Biochemist: How does a small protein grip a surface where greasy side chains and open strand edges lie among so many charges? The target is RraB, the ribonuclease E inhibitor from Colwellia, and the binder is a 94-residue minibinder.

Target: MRKITLLTLVLISICGCSTKQINLEPSPFNYLKADQSLIELLIQKGSNAKKVHWVSFMVDCKSQQQVAEIISRAKVVGFDDDYIFYSEKRKLWSSSLSAYMKLNLSEISSFRAKLMPLIPSNSCETVGWGASVEM

Starting binder: DKIEELKKAIKKFLSANIKYDYSINDAVGSSDDDDDDDDPKLVIEADVSEDDTDLLDKLEKFLKKQGVEHVWIFASYDEDDGNFYFQIFVVVKK

Predicted structure:
């Protein structure tokens, strides 16, 4: 397929208002803070954090084919897939990649670390994770 | 069609209870398992303030009244906005 260079992004970024590059010093998105907040919400809603939960990580991509490729790779490293849908709200293809784990920061971070290298940063992203709120 | 009736009921409930944008999407199951009772059929997407998470309880109660036995709630938290982005998967039993 024809290669689209990053300089083609100059055409896409014709909003013209900002000359700022993507800051390679990432914003201080704090996965640990976000994970802790979600774990606390699930416990508040009735989860027992010491029990094993079926935890799903959300993966969004611009195309269905990219999601399918990530699913295939994620299965090799211990995830199962559940579903795929097109998000009308976000205009992205979304899937979940699931594994059994307890609700603690260590296990959530460990599984995220297996998943993140499989995610192409320019066309896909992870947006979070979840588990059933029923105990 | 029970699924379309459920969509209409959910839309009415969300429009009355959420002041934020939401969507209701169809989901395609990809499990290799033959147990299809747990296959999700609908996905509700919504941003919800961390101050309004009681909505999840109200939504779950509403869905149980509609004959839905199971939901799964997945979220991400945006520290800057104080919002959860939810994906709520609704399993429709035939």
């Amino acid at each position: 397929m024809r290669k689209i260079t990053l300089l083609t992004l100059v055409l896409i970024s014709i909003c013209g208002c900002s000359t700022k590059q993507i800051n390679l010093e990432p914003s201080p998105f704090n996965y640990l803070k976000a994970d802790q907040s979600l774990i606390e919400l699930l416990i508040q809603k009735g989860s027992n954090a010491k029990k094993v939960h079926w935890v799903s990580f959300m993966v969004d991509c611009k195309s269905q084919q990219q999601v399918a490729e990530i699913i295939s790779r994620a299965k090799v490293v211990g995830f199962d897939d559940d579903y795929i849908f097109y998000s009308e709200k976000r205009k992205l293809w979304s899937s979940s990649l699931s594994a059994y784990m307890k609700l603690n920061l260590s296990e959530i971070s460990s599984f995220r670390a297996k998943l993140m290298p499989l995610i192409p940063s320019n066309s896909c992203e992870t947006v979070g994770w979840g588990a059933s709120v029923e105990m | 069609d029970k699924i379309e009736e459920l969509k209409k009921a959910i839309k009415k409930f969300l429009s009355a209870n959420i002041k934020y944008d939401y969507s209701i999407n169809d989901a395609v199951g990809s499990s290799d398992d033959d147990d299809d009772d747990d296959d999700p059929k609908l996905v509700i997407e919504a941003d919800v303030s961390e101050d309004d998470t009681d909505l999840l309880d109200k939504l779950e109660k509403f869905l149980k009244k509609q004959g839905v036995e199971h939901v799964w709630i997945f979220a991400s938290y945006d520290e800057d906005d104080g919002n959860f982005y939810f994906q709520i998967f609704v399993v429709v039993k035939k």

Structural biologist: It has to cover the nonpolar patches while replacing the hydrogen bonds that polar groups make with water. Every structure and outcome here is a computer prediction, with nothing measured. All mutations are in the binder, and each mutant is compared with the parent, the best design up to that point.

Biochemist: Is the predicted effect of N25Y on affinity positive, negative, or null?

Structural biologist: Negative. N25, in the binder's first strand, rests on target F85 and hydrogen-bonds to the backbone of target E88. Tyrosine keeps that bond but leans on target S87 and E88 instead. The binder shifts and its E45 also leaves F85, so the ring may be too bulky here.

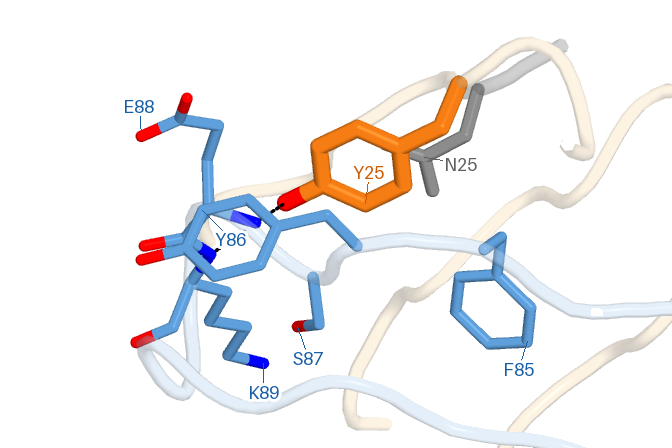
N25Y near target F85, S87 and E88, with the old side chain gray, the new one orange and target residues blue. Only one of the repeated predictions is pictured each time, with dashes for its possible hydrogen bonds; some don't hold up in repeat predictions, and the text doesn't count them.

Biochemist: How would you characterise the impact of D57Y/E79W on the bound state?

Structural biologist: It is essentially unaltered in the model. D57, in the binder's second helix, gives up a salt bridge to target K45, which tyrosine only grazes. In the third strand, position 79 moves from target K33 to F29 as the binder shifts. An aromatic contact may offset the lost ion pair, or neither may matter much.

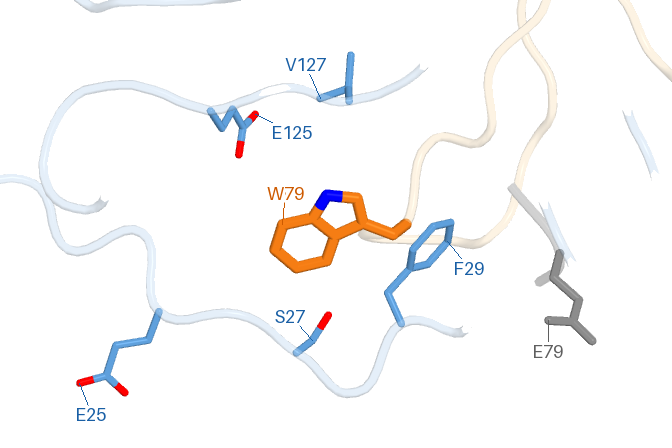
E79W near target F29 and V127, with the old binder overlaid on the new pose.

Biochemist: Should K11R/F89H be avoided?

Structural biologist: No, it boosts predicted binding and becomes the parent. Position 11, in the first helix, has no lasting target contact either way. In the fourth strand, F89 lies against target Y83, whereas histidine lies against M58. The binder resettles, bringing its I73 onto target L38 and K45. Position 89 is the more obvious suspect, but neither mutation is tested alone.

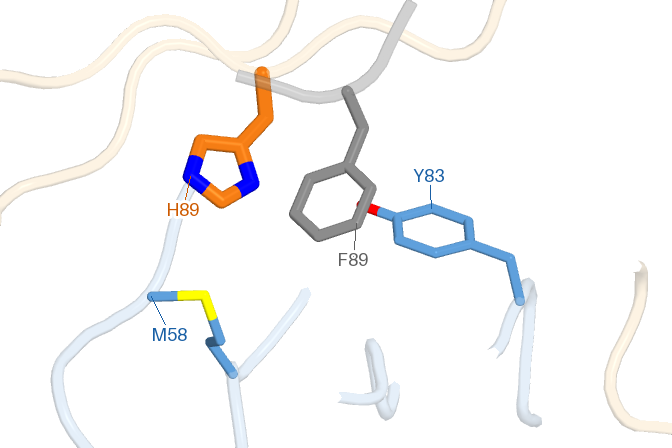
F89H with target M58 and Y83, the old binder overlaid on the new pose.

Biochemist: Your verdict on F84W?

Structural biologist: Detrimental, by prediction. F84, in the fourth strand, sits against A34 and S37 of a target helix. Tryptophan finds no stable contact, the binder moves, and its I73 and F86 both lose target L38. The larger ring probably cannot fit against that helix.

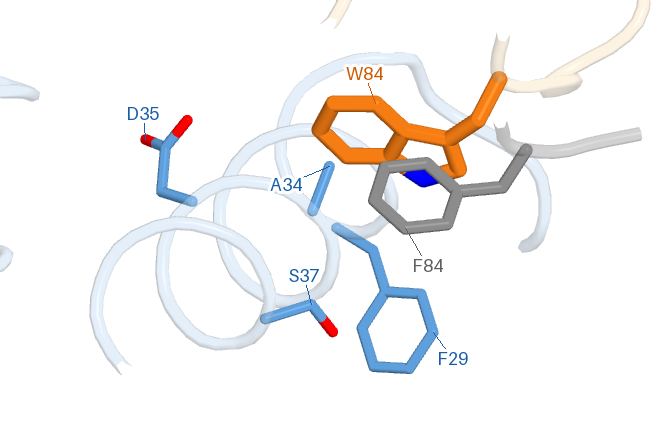
F84W beside target A34, D35 and S37.

Biochemist: Is binding impaired by N25Y in this new parent?

Structural biologist: Yes, it is again predicted to be impaired. This time tyrosine keeps target F85 and the bond to E88, and adds contact with S87 and a bond to the K89 backbone. Yet binder S23 loses target K89, and binder E45 again loses F85. The ring seems to gain its contacts at its neighbours' expense.

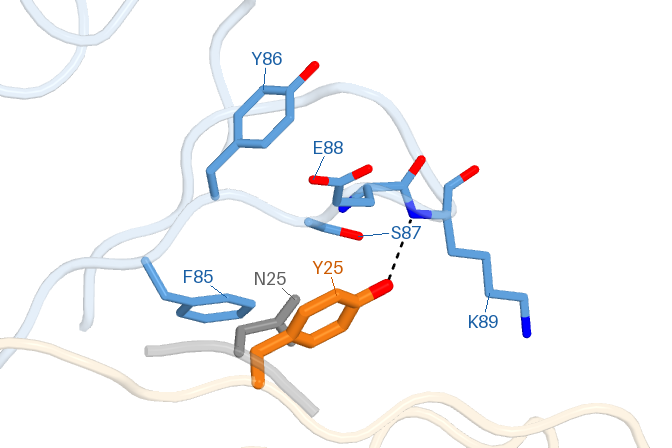
N25Y alongside the target stretch from F85 to K89.

Biochemist: Does A27F/D36R bring about stronger binding than the parent's?

Structural biologist: No, predicted binding weakens sharply. Both are loop positions. A27 nestles against target Y83 and F85, while phenylalanine reaches only Y83, and binder H89 loses target M58. Position 36 makes no sustained contact with either charge. Crowding at 27 is plausible, though the charge reversal could contribute.

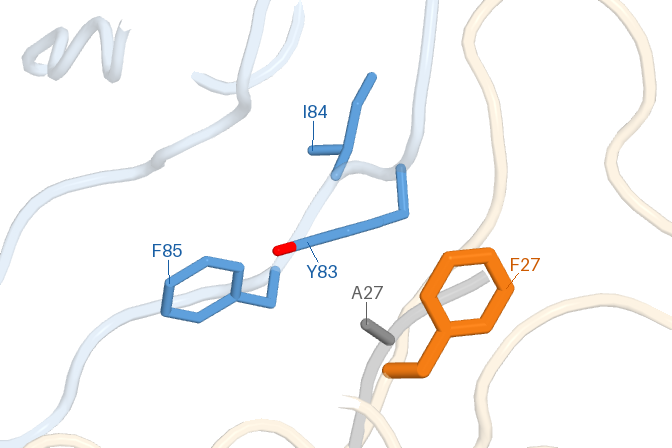
A27F next to target Y83, I84 and F85.

Biochemist: Is the effect of F74I/Y77K positive, negative, or null?

Structural biologist: Null, as computed. Both lie in the third strand. Isoleucine covers the same target residues as F74: S56, M58, W129 and G130. Lysine abandons the contacts of Y77 with target F29, Y31, A34, V127 and G128, and just brushes S37. The binder shifts and its Y85 picks up target M58 and R90, which may compensate. The parent stays.

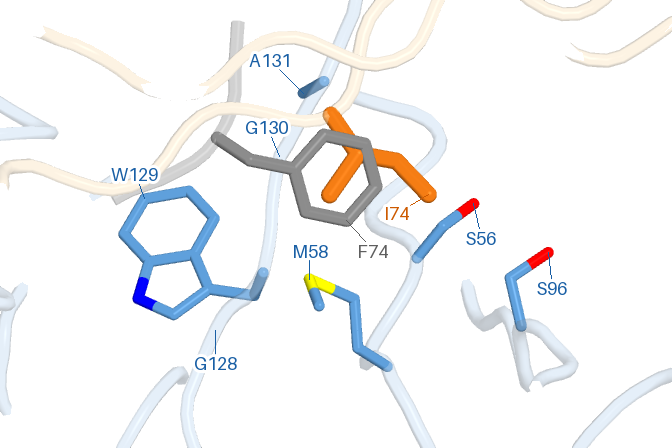
F74I among target S56, M58, W129 and G130.

Biochemist: What does N25L/K41W do to the bound state?

Structural biologist: The model has it destabilised. Leucine still touches target F85, but its side chain cannot hydrogen-bond to the E88 backbone. Tryptophan, in the second strand, rests on target Y83, which K41 hardly reaches. Binder D32 also pairs with target K75 but comes near the like-charged D81. The missing hydrogen bond is a reasonable suspect, though not an isolated one.

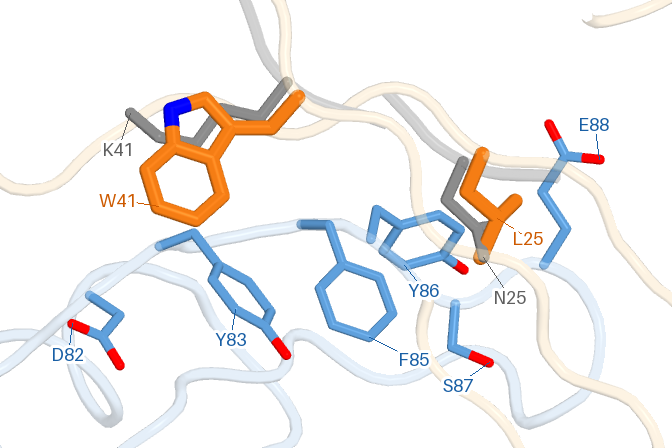
N25L/K41W with target D82, Y83, F85 and E88.

Biochemist: Is W72N/A75I one to avoid?

Structural biologist: No, binding is expected to improve, and this is the next parent. Both are in the third strand. Asparagine keeps the tryptophan's contact with target A131 and adds a hydrogen bond to the S132 backbone. Isoleucine keeps the alanine's backbone pairing with target W129 and its contact with L38, while also packing against A34 and W129. A polar group at the strand edge and a fuller hydrophobic contact both make sense, so they share the credit.

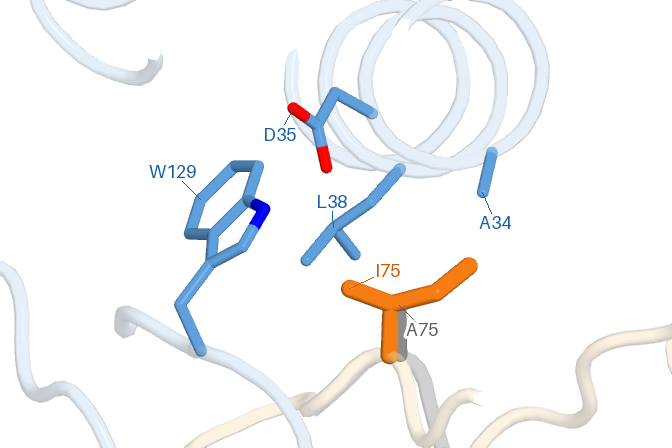
A75I among target A34, D35, L38 and W129.

Biochemist: And the verdict on E79L?

Structural biologist: Beneficial in the prediction, so it is carried forward. E79 lies on target F29 and hydrogen-bonds to Y31. Leucine gives up that bond and packs against both F29 and V127, a nonpolar patch that presumably prefers it to a carboxylate. The binder shifts, and the gain comes even though its D57 and E60 lose their salt bridges to target K45.

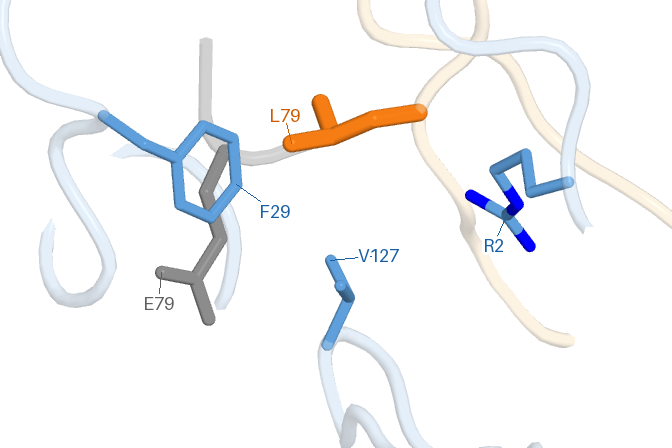
E79L near target R2, F29 and V127, with the old binder overlaid on the new pose.

Biochemist: Does I73T/Q87E impair binding?

Structural biologist: No, modelled binding is preserved, with no gain to keep. Position 73 bonds to target S132 through its backbone, which threonine does equally well. In the fourth strand, glutamate turns a glancing contact with target K89 into a salt bridge, while binder N72 loses its bond to S132. Exposed ion pairs often add little, because water already satisfies both charges.

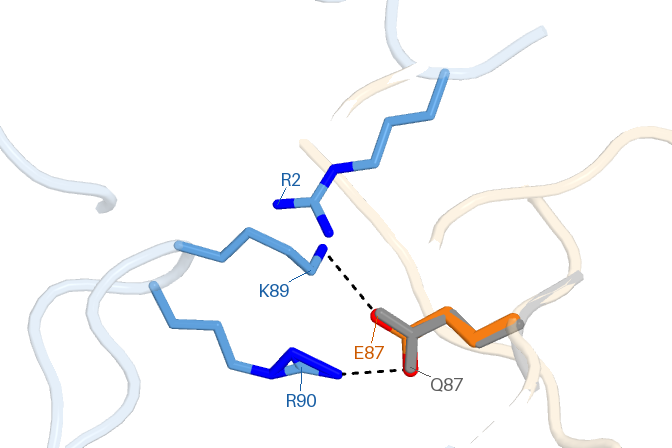
Q87E near target R2, K89 and R90.

Biochemist: Does N25Q/D51E give stronger binding than the parent?

Structural biologist: No, the prediction roughly matches the parent's. Glutamine reproduces the asparagine's contact with target F85 and its bond to the E88 backbone, so a slightly longer amide seems acceptable. Loop position 51 has no persistent target contact with either acid.

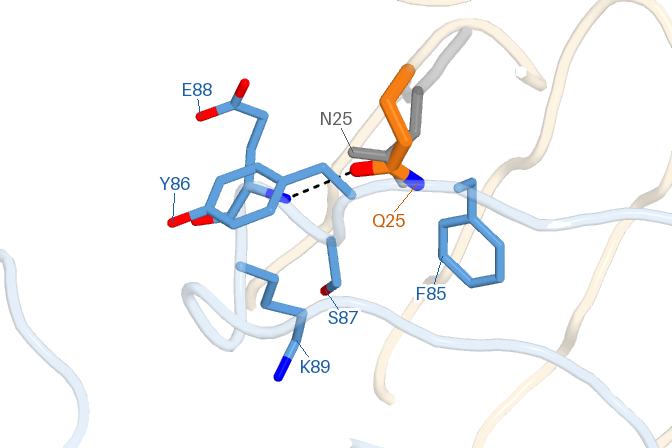
N25Q beside target F85, S87 and E88.

Biochemist: Is Y77K on its own positive, negative, or null?

Structural biologist: Strongly negative for predicted affinity. In this parent, Y77 packs among target F29, A34, L38, V127, G128 and W129, hydrogen-bonds to D35 and R112, and pairs its backbone with W129. Lysine merely skims target S37 and V127, and the binder shifts. The earlier mutant containing Y77K also had F74I, and its parent's tyrosine lacked these hydrogen bonds, so there was probably less to lose.

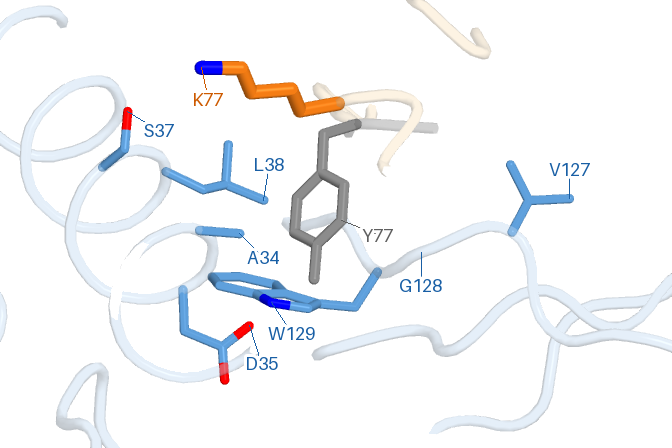
Y77K among target A34, D35, L38, V127 and W129.

Biochemist: How does S30T/D80Y affect the bound state?

Structural biologist: Its computed stability is about the same. In the loop, threonine keeps the serine's bond to target D81 and contact with Y83, adding bonds to the D82 and Y83 backbone and packing on I84. At the end of the third strand, D80 scarcely meets target K3, and tyrosine finds no regular partner. Binder F74 loses target M58 and binder Y77 loses V127, which may cancel any gain.

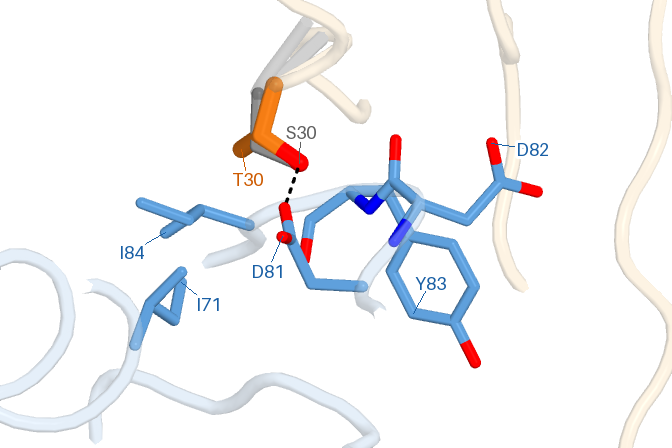
S30T beside the target stretch from D81 to I84.

Biochemist: Should V28D/I75M be avoided?

Structural biologist: Yes, predicted binding drops. Aspartate in the loop keeps the backbone bond to target I84 but loses the valine's packing there. In this parent, I75 touches target L38 and L42 and pairs with the A131 backbone. Methionine instead touches A34, L38 and W129 and pairs with W129, as the binder shifts. Either the charge beside I84 or the displaced strand could be responsible.

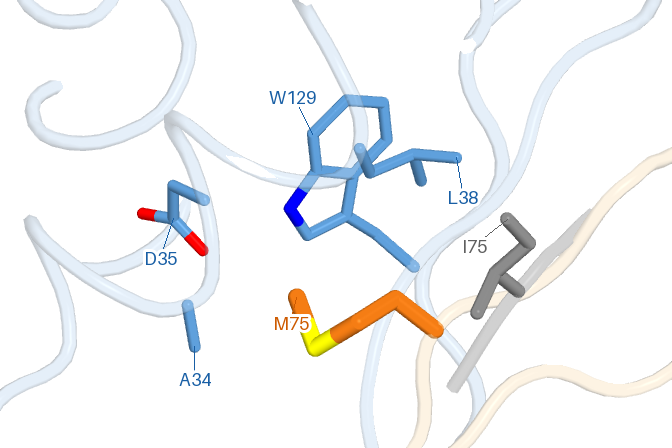
I75M near target A34, L38 and W129, with the old binder overlaid on the new pose.

Biochemist: What is the verdict on Y22F?

Structural biologist: Neutral, according to the model. This first-strand residue only brushes target K89 with or without its hydroxyl, which appears to do little for the interface.

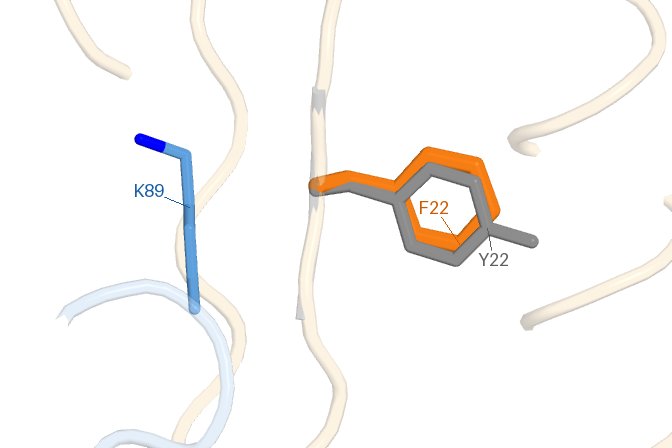
Y22F near target K89.

Biochemist: Is binding impaired by I75A/L79D?

Structural biologist: Yes, severely in the prediction. Alanine retains target L38 but loses L42, and its backbone partner switches from A131 to W129 as the binder moves. Aspartate loses the leucine's packing on target F29 and V127 and lands near E125, another acid. Lost hydrophobic contact and repulsion probably combine, though their shares are unknown.

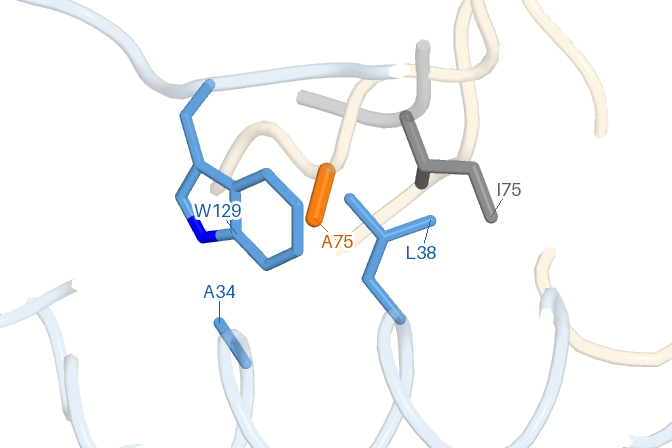
I75A near target A34, L38 and W129, with the old binder overlaid on the new pose.

Biochemist: Does D81E strengthen binding over the parent's?

Structural biologist: No, the computed binding is much the same. Binder D81 sits in a loop at the fringe of target K3, and glutamate makes no lasting contact. Binder Y77 and L79 lose target F29 with no apparent cost, which the contacts do not explain.

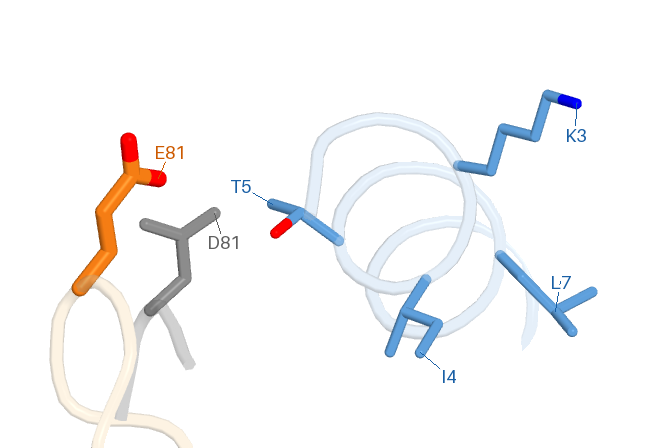
D81E near target K3, I4 and T5.

Biochemist: Is the effect of S23W/F74H positive, negative, or null?

Structural biologist: Null, by prediction. In the first strand, tryptophan keeps the serine's contact with target K89 and adds E88. Histidine stays on target G130, A131 and S132 but loses the phenylalanine's reach to M58, and the binder shifts. Together with the isoleucine mutant, this suggests some latitude at 74, although neither mutation comes alone.

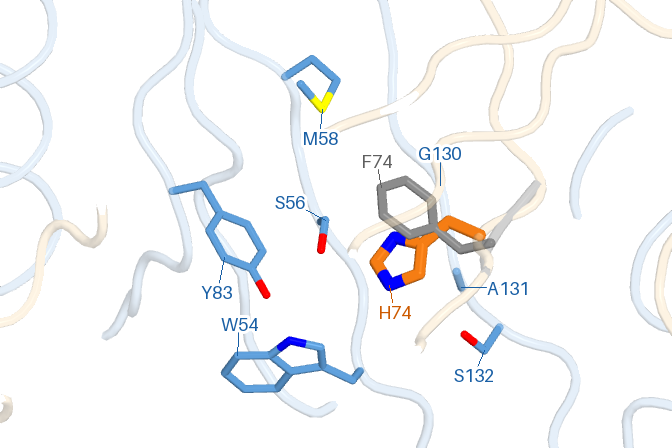
F74H near target M58, G130, A131 and S132.

Biochemist: Which design comes out best overall?

Structural biologist: The one carrying K11R/W72N/A75I/E79L/F89H. Its predicted binding is far better than the starting design's, and its interface is modelled with confidence.

Final binder: DKIEELKKAIRKFLSANIKYDYSINDAVGSSDDDDDDDDPKLVIEADVSEDDTDLLDKLEKFLKKQGVEHVNIFISYDLDDGNFYFQIHVVVKK

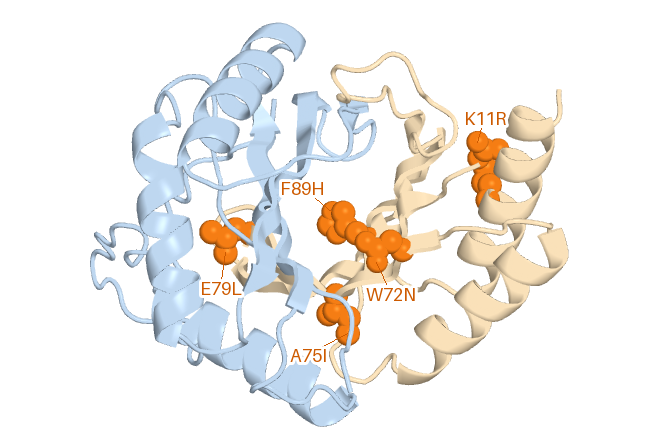
The whole final complex, with the target pale blue, the binder pale orange and the side chains that differ from the start as orange spheres.

Biochemist: So what does this target want from a binder?

Structural biologist: The predictions favor a binder strand that pairs with the backbone of target W129 and A131 and fills the nonpolar surface alongside. On the binder, that means tyrosine at 77, to pack while hydrogen-bonding to target D35 and R112, and leucine at 79, against target F29 and V127. Isoleucine at 75 covers target L38 and L42, and came in together with asparagine at 72, which bonds to target S132. Binder F84 and F86 lie along the target helix, and H89 meets target M58.

At the target's other strand edge, they favor an amide at binder 25 to reach the E88 backbone and, less certainly, a small residue at 27 and a nonpolar one at 28. They argue against tyrosine at 25, tryptophan at 84, lysine in place of the fully engaged Y77, and probably an acid at 79. Peripheral salt bridges and extra contacts that displace their neighbours bring little predicted benefit.